Substitutions in a minibinder against a DUF86 domain-containing protein

The target is a DUF86 domain-containing protein.

Target sequence: MQPNSRESGYLWDMLQAAIRLQEFTAGLSYEAYLESILLQSAVERQLEILGEAARRMSDDFRQAHPEIPWSDIIGQRNVIAHQYEEIRQERIWSVVTSDIPTLITQLEPLIPPLPPEIE

Starting binder: MSEEDYTEEERLVLAYEEAELEEAREKFREGVPAPQSGFGPDGEPYTPEEIEEFNKDDVAQLERHIARLKRRFERKRERQ

Co-folded model of the target and the binder:
């Protein structure tokens, strides 16, 4: 199912957030991540952005692409945004290191090449 | 409201996120397209109203994030 213009924007937001998550954690150990409140803050923000874009995606599009773990993505955002006492860095680290690379490969083919960038 | 001393790292994180918030507000004021996208992948531009909504969501998300960080830092002191 091809996304419409608004859905394509949400997919783009998801992809960029996922790429940033990989960049932020590249080459780091879990211990290094735990020692950096700045990295934890940055990762949590990108997960919230990712989940908000996923939440805004139409129900029809989400049902057409069940390979993407929509409910897990949105659920992680809900914990970060509303249940901050339940945030577990081990779970976040697992999502970023184990699930995000797969999500990127699933998102890239859904987003056609963009037109030349306007500054 | 009891003011707890933030650690040096906590203060630096808050300063960083507040600078990000200022930048997001400046981009919105200048009319710069949202960092996420100014166009859909099929080349259709978003309307000015859609761009404005995306920029406002960016600012709101950063405001919530900063508030959450402050509450987390205060909770850490309770646990010692």
């Amino acid at each position: 199912m091809q996304p419409n213009s608004r859905e394509s924007g949400y997919l783009w937001d998801m992809l960029q957030a996922a790429i940033r998550l990989q960049e932020f954690t590249a080459g780091l150990s879990y211990e290094a991540y735990l020692e950096s409140i700045l990295l934890q803050s940055a990762v949590e923000r990108q997960l919230e952005i990712l989940g908000e874009a996923a939440r805004r995606m139409s129900d029809d599009f989400r049902q057409a692409h069940p390979e993407i773990p929509w409910s897990d993505i949105i659920g992680q955002r809900n914990v970060i945004a509303h249940q901050y006492e339940e945030i577990r860095q081990e779970r976040i680290w697992s999502v970023v290191t184990s699930d995000i690379p797969t999500l990127i490969t699933q998102l890239e083919p859904l987003i056609p090449p963009l037109p030349p960038e306007i500054e | 409201m009891s003011e707890e001393d933030y650690t040096e790292e906590e203060r630096l994180v808050l300063a960083y996120e507040e600078a990000e918030l200022e930048e997001a507000r400046e981009k919105f004021r200048e009319g710069v397209p949202a960092p996420q996208s100014g166009f859909g992948p099929d080349g259709e531009p978003y309307t000015p109203e859609e761009i404005e909504e995306f920029n406002k969501d960016d600012v709101a998300q950063l405001e919530r994030h900063i508030a959450r960080l402050k509450r987390r830092f205060e909770r850490k002191r309770e646990r010692q």

All structures and outcomes described here are computed predictions, and none has been measured.

1. The variant p.Tyr46Arg + p.Arg68Gln is predicted to be neutral relative to the starting design, which remains the parent, the best design so far. In the binder's loop, Arg46 keeps tyrosine's hydrogen bond to the backbone of target Gly9 and adds a salt bridge to target Asp13. On helix 2, Gln68 still touches target Tyr84 but trades packing against target Ile80 for a hydrogen bond to the neighbouring Ala81 backbone.

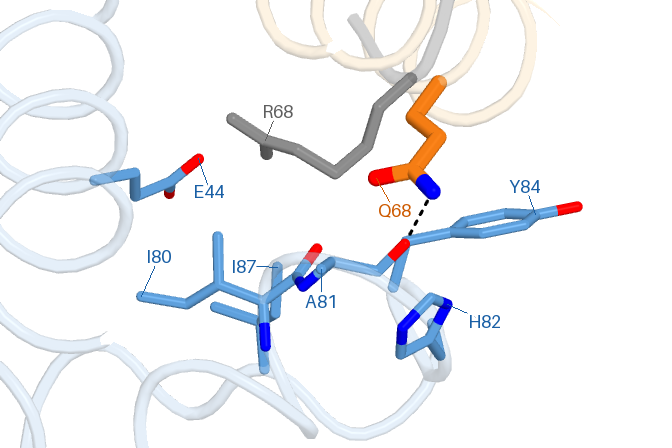
Substitution p.Arg68Gln, with the old side chain gray, the new one orange, and target residues including Ile80, Ala81 and Tyr84 blue. Each close-up shows one of several predicted models, with close polar atoms joined by dashes; a bond that most other predictions lack is treated as absent in the text.

2. When p.Arg71Phe is introduced into the parent, predicted binding holds steady. This helix 2 position loses its hydrogen bond to target Tyr84, while the new ring lies against target Tyr84 and Glu85, perhaps in compensation.

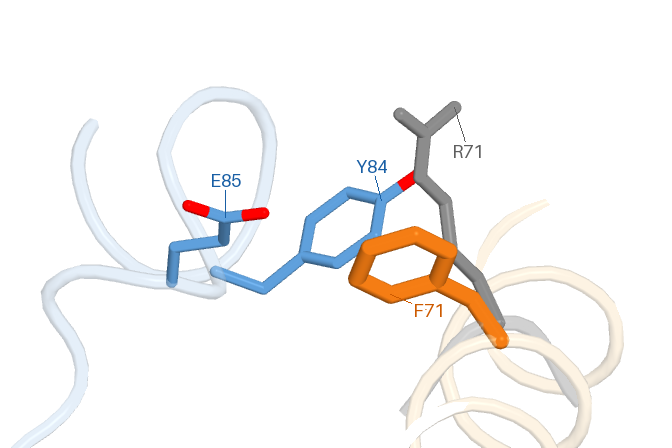
Substitution p.Arg71Phe beside target Tyr84 and Glu85.

3. With p.Arg71Gln, the complex is expected to form as readily as before. Glutamine cannot be placed reliably, but two neutral replacements suggest that arginine is dispensable here.

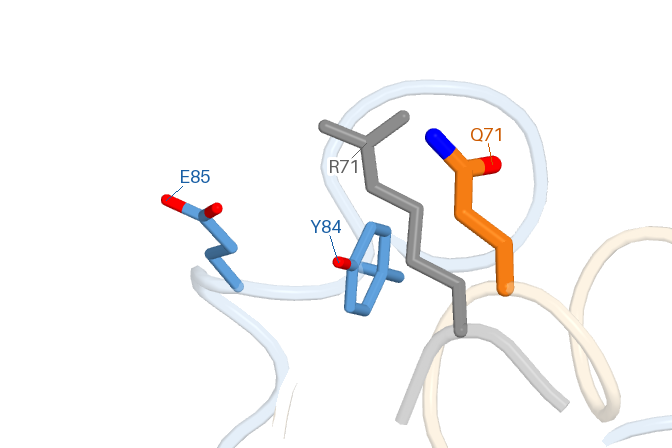
Substitution p.Arg71Gln beside target Tyr84 and Glu85.

4. A binder carrying p.Glu44Asp + p.Arg72Met is predicted to bind more loosely than the parent. Binder Glu44, in the loop, only grazes target Ser5, whereas Arg72 on helix 2 forms a salt bridge with the target's own Glu44. Uncharged methionine cannot keep that bridge, a plausible cost, although the variant's pose is uncertain and neither substitution is tested alone.

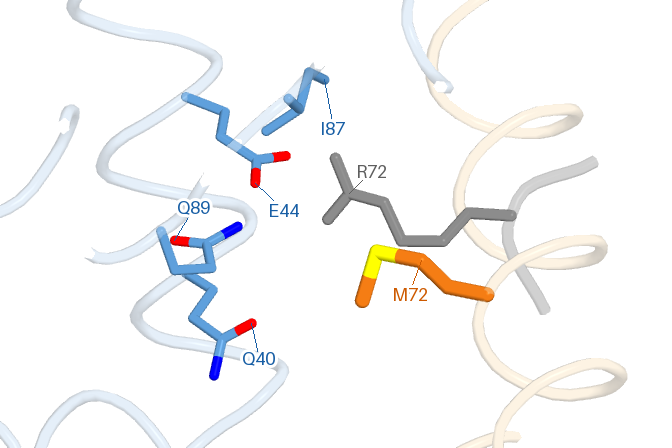
Substitution p.Arg72Met near target Gln40, Glu44 and Ile87.

5. The pair p.Glu9Val + p.Gln61His amounts to a predicted setback. In the parent, Glu9 on helix 1 rests on target Ile37 and hydrogen-bonds to its backbone, while Gln61 on helix 2 bonds to target Arg45 and touches target Glu48. Valine's side chain cannot hydrogen-bond, but without a dependable model either substitution could be responsible.

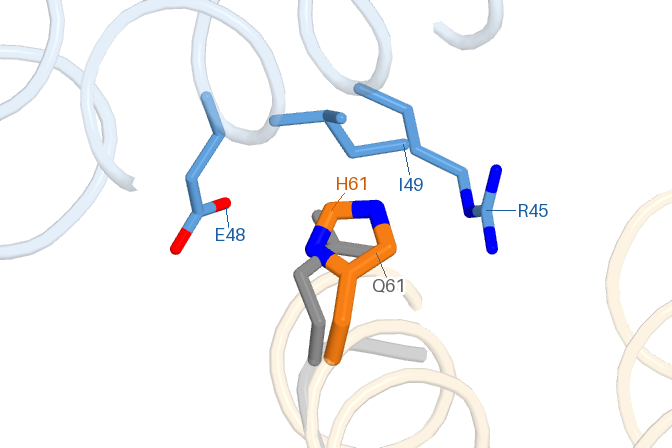
Substitution p.Gln61His, laid onto the parent's pose, near target Arg45, Glu48 and Ile49.

6. In the prediction, p.Gln36Asp + p.Glu50Lys seems to diminish affinity. The parent's loop residue Gln36 merely brushes target Trp12 and Asp13, while Glu50 on helix 2 forms a salt bridge with target Arg6. Both replacements could bring like charges together, although no trustworthy pose confirms this.

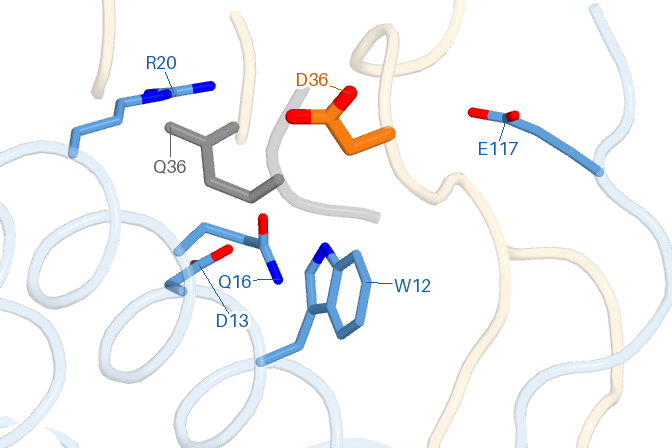
Substitution p.Gln36Asp, laid onto the parent's pose, near target Trp12, Asp13 and Arg20.

7. The variant p.Phe39Trp + p.Phe73Asp is computed to be a worse binder. The parent's Phe39, in the loop, hardly reaches target Pro115, but Phe73 on helix 2 lies against target Ile37. A carboxylate would suit that hydrophobic neighbour poorly, though the variant's placement is unresolved and the bulkier tryptophan may contribute.

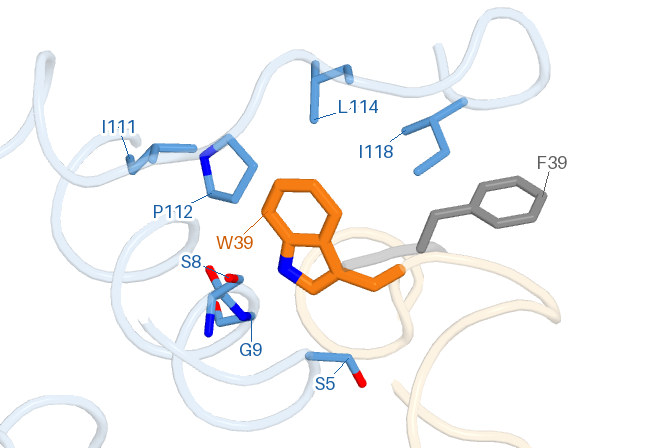
Substitution p.Phe39Trp near target Ser8, Ile111 and Leu114.

8. When p.Glu10Val + p.Glu17Pro enters helix 1, modelled binding is essentially unchanged. Val10 gives up a marginal contact with target Ile37, and Pro17 loses the hydrogen bond to target Ser41. The binder shifts, releasing its Glu9 and Tyr16 from target Ile37 and Leu38. New contacts, including a salt bridge from binder Glu20 to target Arg45, may offset these losses.

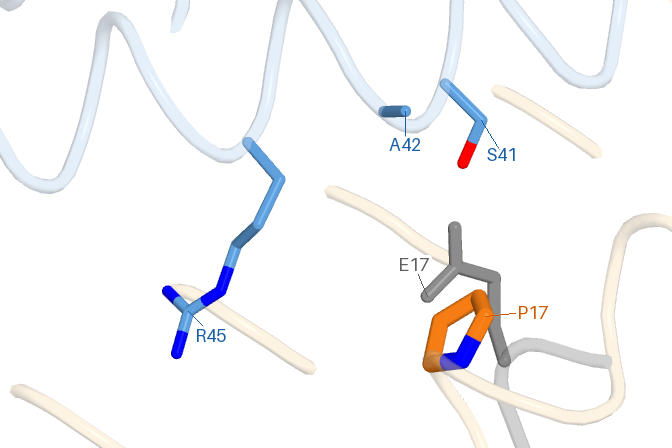
Substitution p.Glu17Pro beside target Ser41, Ala42 and Arg45.

9. With p.Tyr46Ala, the complex is predicted to form about as readily as the parent's. The loop loses tyrosine's packing and hydrogen bond at target Gly9, and binder Pro41 leaves target Ser8. These contacts apparently contribute little.

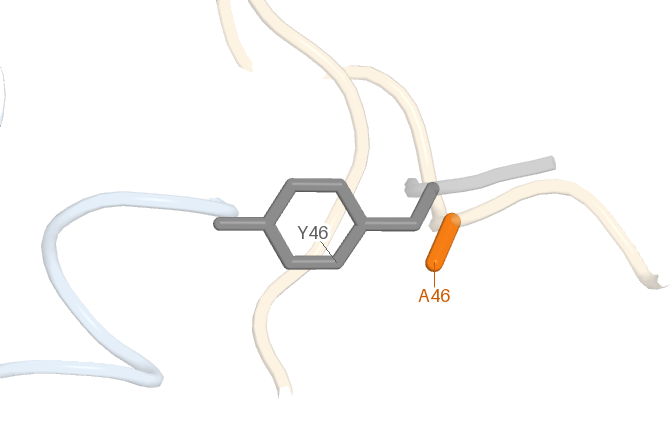
Substitution p.Tyr46Ala, with the parent laid onto the new pose.

10. A binder carrying p.Glu44Ser is predicted to bind more tightly, and becomes the parent. Serine makes no lasting target contact where glutamate skimmed target Ser5, and binder Arg71 stops packing against target Tyr84. The gain belongs to this single loop substitution, but the contacts do not explain it.

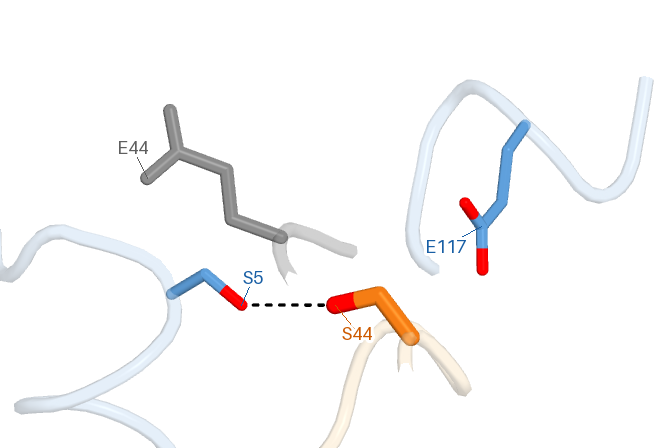
Substitution p.Glu44Ser near target Ser5 and Glu117, with the earlier binder laid onto the new pose.

11. The substitution p.Gly40Glu amounts to a neutral change in the prediction. Neither residue engages the target steadily from this loop position, so the added carboxylate appears to find no partner.

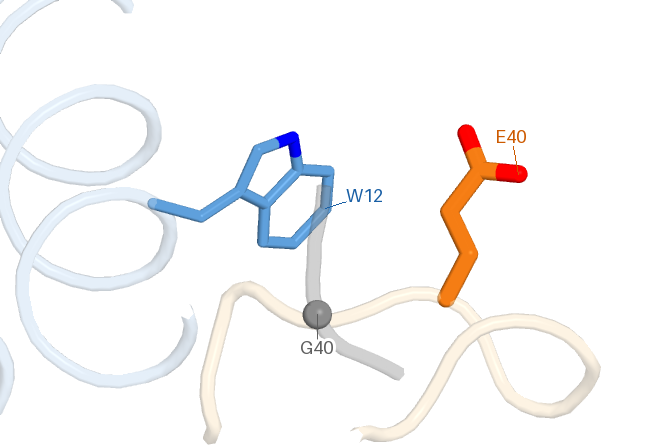
Substitution p.Gly40Glu near target Trp12, with the parent laid onto the new pose.

12. The pair p.Glu9Ala + p.Arg68Glu seems to lower computed affinity. In the current parent, Arg68 forms salt bridges with target Glu44 and Glu48 and contacts target Ile80 and Ile87, so a glutamate would probably be repelled where uncharged glutamine was tolerated earlier. Ala9 also removes the side chain that bonds to target Ile37. No reliable pose is available to separate these effects.

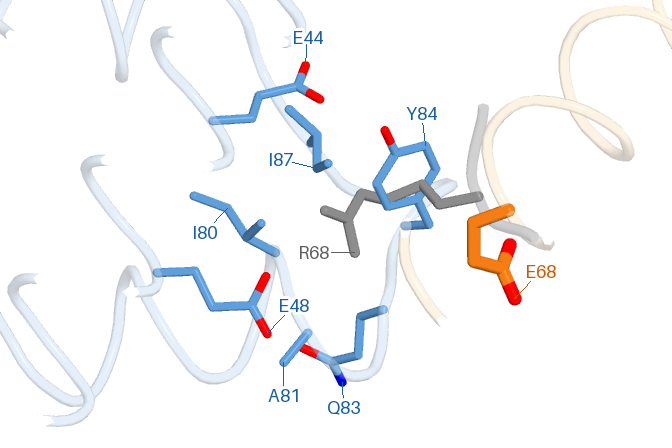
Substitution p.Arg68Glu among target Glu44, Glu48, Ile80 and Tyr84.

13. The variant p.Glu9Asp + p.Gln61Met is predicted to be a better binder, and both substitutions are carried forward. The shorter Asp9 stays against target Ile37 without the hydrogen bond. Met61 gives up the bond to target Arg45 but extends its packing from target Glu48 to Ile49, while binder His65 gains contact with that arginine. A flexible nonpolar chain may suit this patch, although its effect is not isolated.

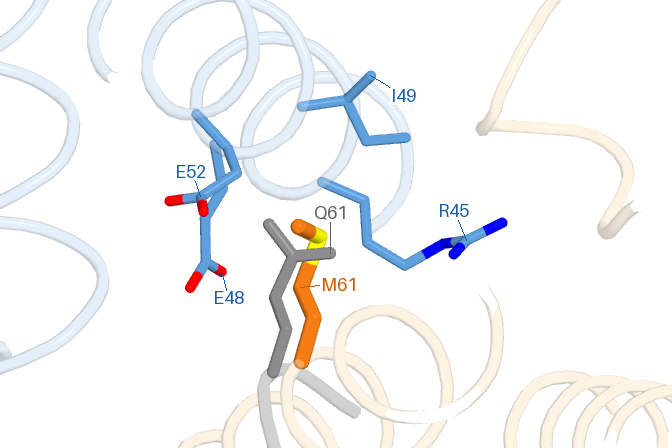
Substitution p.Gln61Met beside target Arg45, Glu48, Ile49 and Glu52.

14. When p.Met61Gln + p.His65Trp is introduced, predicted binding declines. Gln61 loses methionine's packing. Further along helix 2, Trp65 spreads over target Glu44, Arg45, Glu48 and Ile80 but forfeits histidine's hydrogen bonds to target Ser41. The binder moves, breaking the links from its Glu17 to target Ser41 and its Glu50 to target Arg6, possibly because the indole is too large for the original fit.

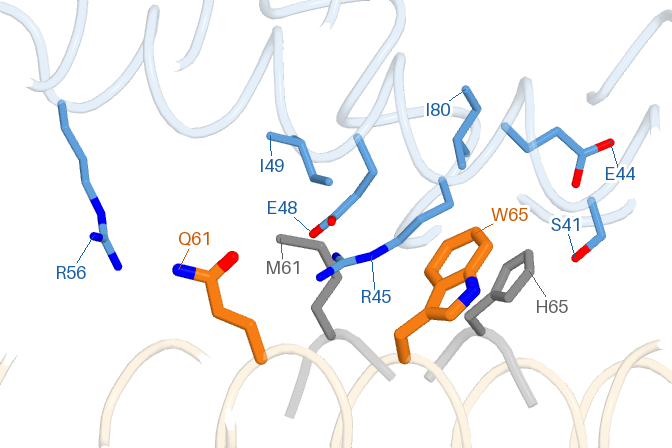
Substitutions p.Met61Gln + p.His65Trp near target Ser41, Arg45, Glu48 and Ile80.

15. With p.Glu50Asp + p.His65Gln, the complex is expected to form about as readily as before. Asp50 retains the salt bridge to target Arg6, and Gln65 retains the hydrogen bonds to target Ser41 and the packing against target Arg45. Preserving this chemistry seems to matter more than the exact residues.

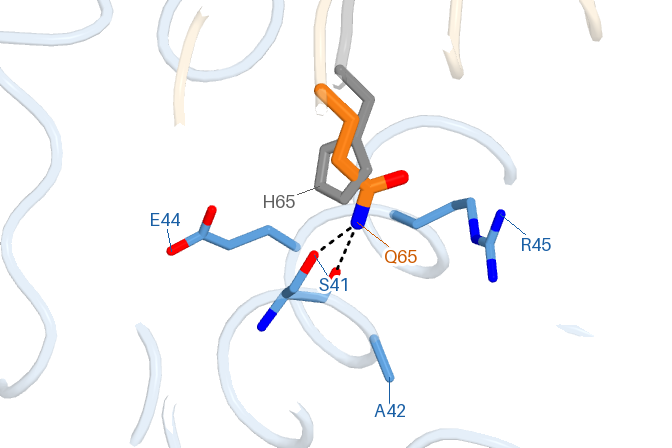
Substitution p.His65Gln beside target Ser41, Glu44 and Arg45.

16. A binder carrying p.Gly40Tyr + p.Asp57Leu is predicted to bind far more tightly, and becomes the parent. Tyr40 settles against target Ser5 and Gly9, providing packing that neither glycine nor glutamate offered. On helix 2, Leu57 replaces a salt bridge to target Arg56 with packing and removes a negative charge near target Glu52. The loop also gains hydrogen bonds to target Asp13, Arg20 and Gln46, though helix 2 loses a salt bridge to target Glu85. Better packing and relief of repulsion may both contribute.

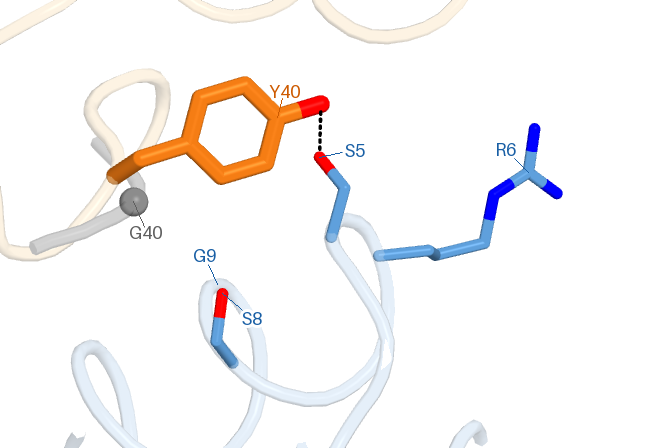
Substitution p.Gly40Tyr beside target Ser5, Arg6, Ser8 and Gly9.

17. The pair p.Glu17Phe + p.Gly38Arg is, on balance, a predicted setback. Phe17 exchanges a hydrogen bond to target Ser41 for packing across target Ser41, Ala42 and Arg45. In the loop, Arg38 scarcely meets target Asp13, like the glycine before it. Binder Ser37 loses its bond to that aspartate and binder Tyr40 leaves target Ser5 and Gly9, suggesting a disturbed loop.

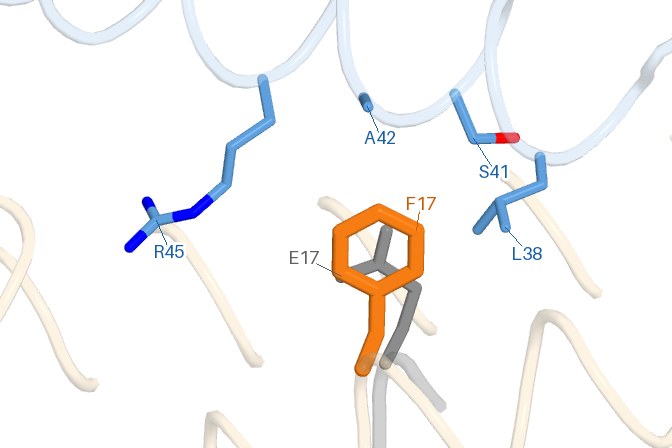
Substitution p.Glu17Phe beside target Leu38, Ser41, Ala42 and Arg45.

18. The pair p.Glu17Phe + p.Ser44Thr seems to enhance predicted affinity, and both substitutions are kept. Phe17 packs as in the preceding trial, again accompanied by a salt bridge from binder Glu20 to target Arg45. Thr44 adds a hydrogen bond to target Ser5 and binder Tyr40 gains contact with target Arg6, although binder Gln36 loses its hydrogen bonds. The contrast points to Arg38 as the earlier liability, to Thr44 as a benefit, or to both, and leaves the contribution of Phe17 open.

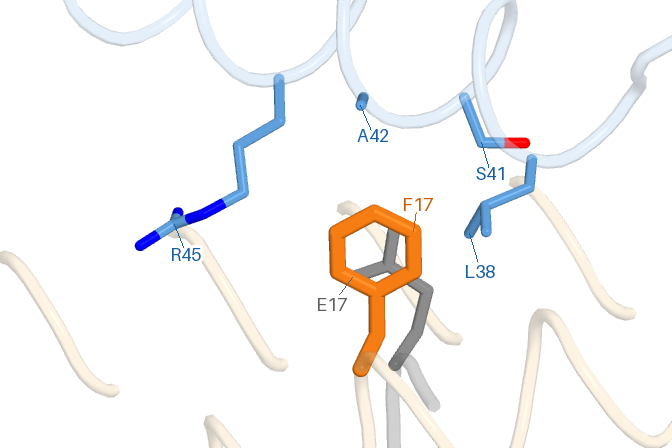
Substitution p.Glu17Phe with target Leu38, Ser41, Ala42 and Arg45.

The best design is that of trial 18, which carries p.Glu9Asp + p.Glu17Phe + p.Gly40Tyr + p.Glu44Thr + p.Asp57Leu + p.Gln61Met. It is predicted to bind far better than the starting design, and its interface is modelled with confidence.

Final binder: MSEEDYTEDERLVLAYFEAELEEAREKFREGVPAPQSGFYPDGTPYTPEEIEEFNKLDVAMLERHIARLKRRFERKRERQ

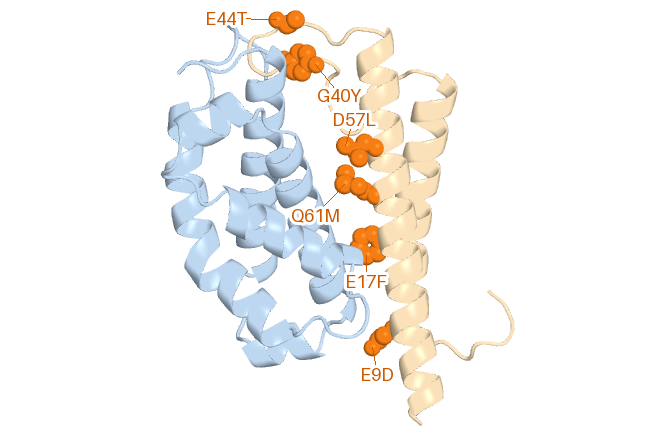
The final complex, with the target pale blue, the binder pale orange and the side chains that differ from the start as orange spheres.

Against this target, the predictions favor nonpolar packing bordered by complementary charges. Binder Val13, Tyr16 and Phe73 cover target Ile37 and Leu38, and binder Phe17 lies across target Ser41, Ala42 and Arg45. Aliphatic chains at binder positions 57 and 61 meet the surface around target Glu52 and Arg56. In the loop, an aromatic residue at 40 and a small hydroxyl-bearing residue at 44 are favored near target Ser5. Of the gains, only p.Glu44Ser is isolated, so the other preferences rest on paired substitutions or modelled contacts.

The favored polar arrangement has histidine or glutamine at binder position 65 to bond with target Ser41, an acid at 50 facing target Arg6, and arginines at 68 and 72 facing target Glu48 and Glu44. Binder positions 46 and 71 tolerate change. With the same caution about pairs, the predictions argue against charge reversal at 50 or 68, loss of the positive charge at 72, an acid at 73, tryptophan at 65 and arginine in place of the loop's Gly38.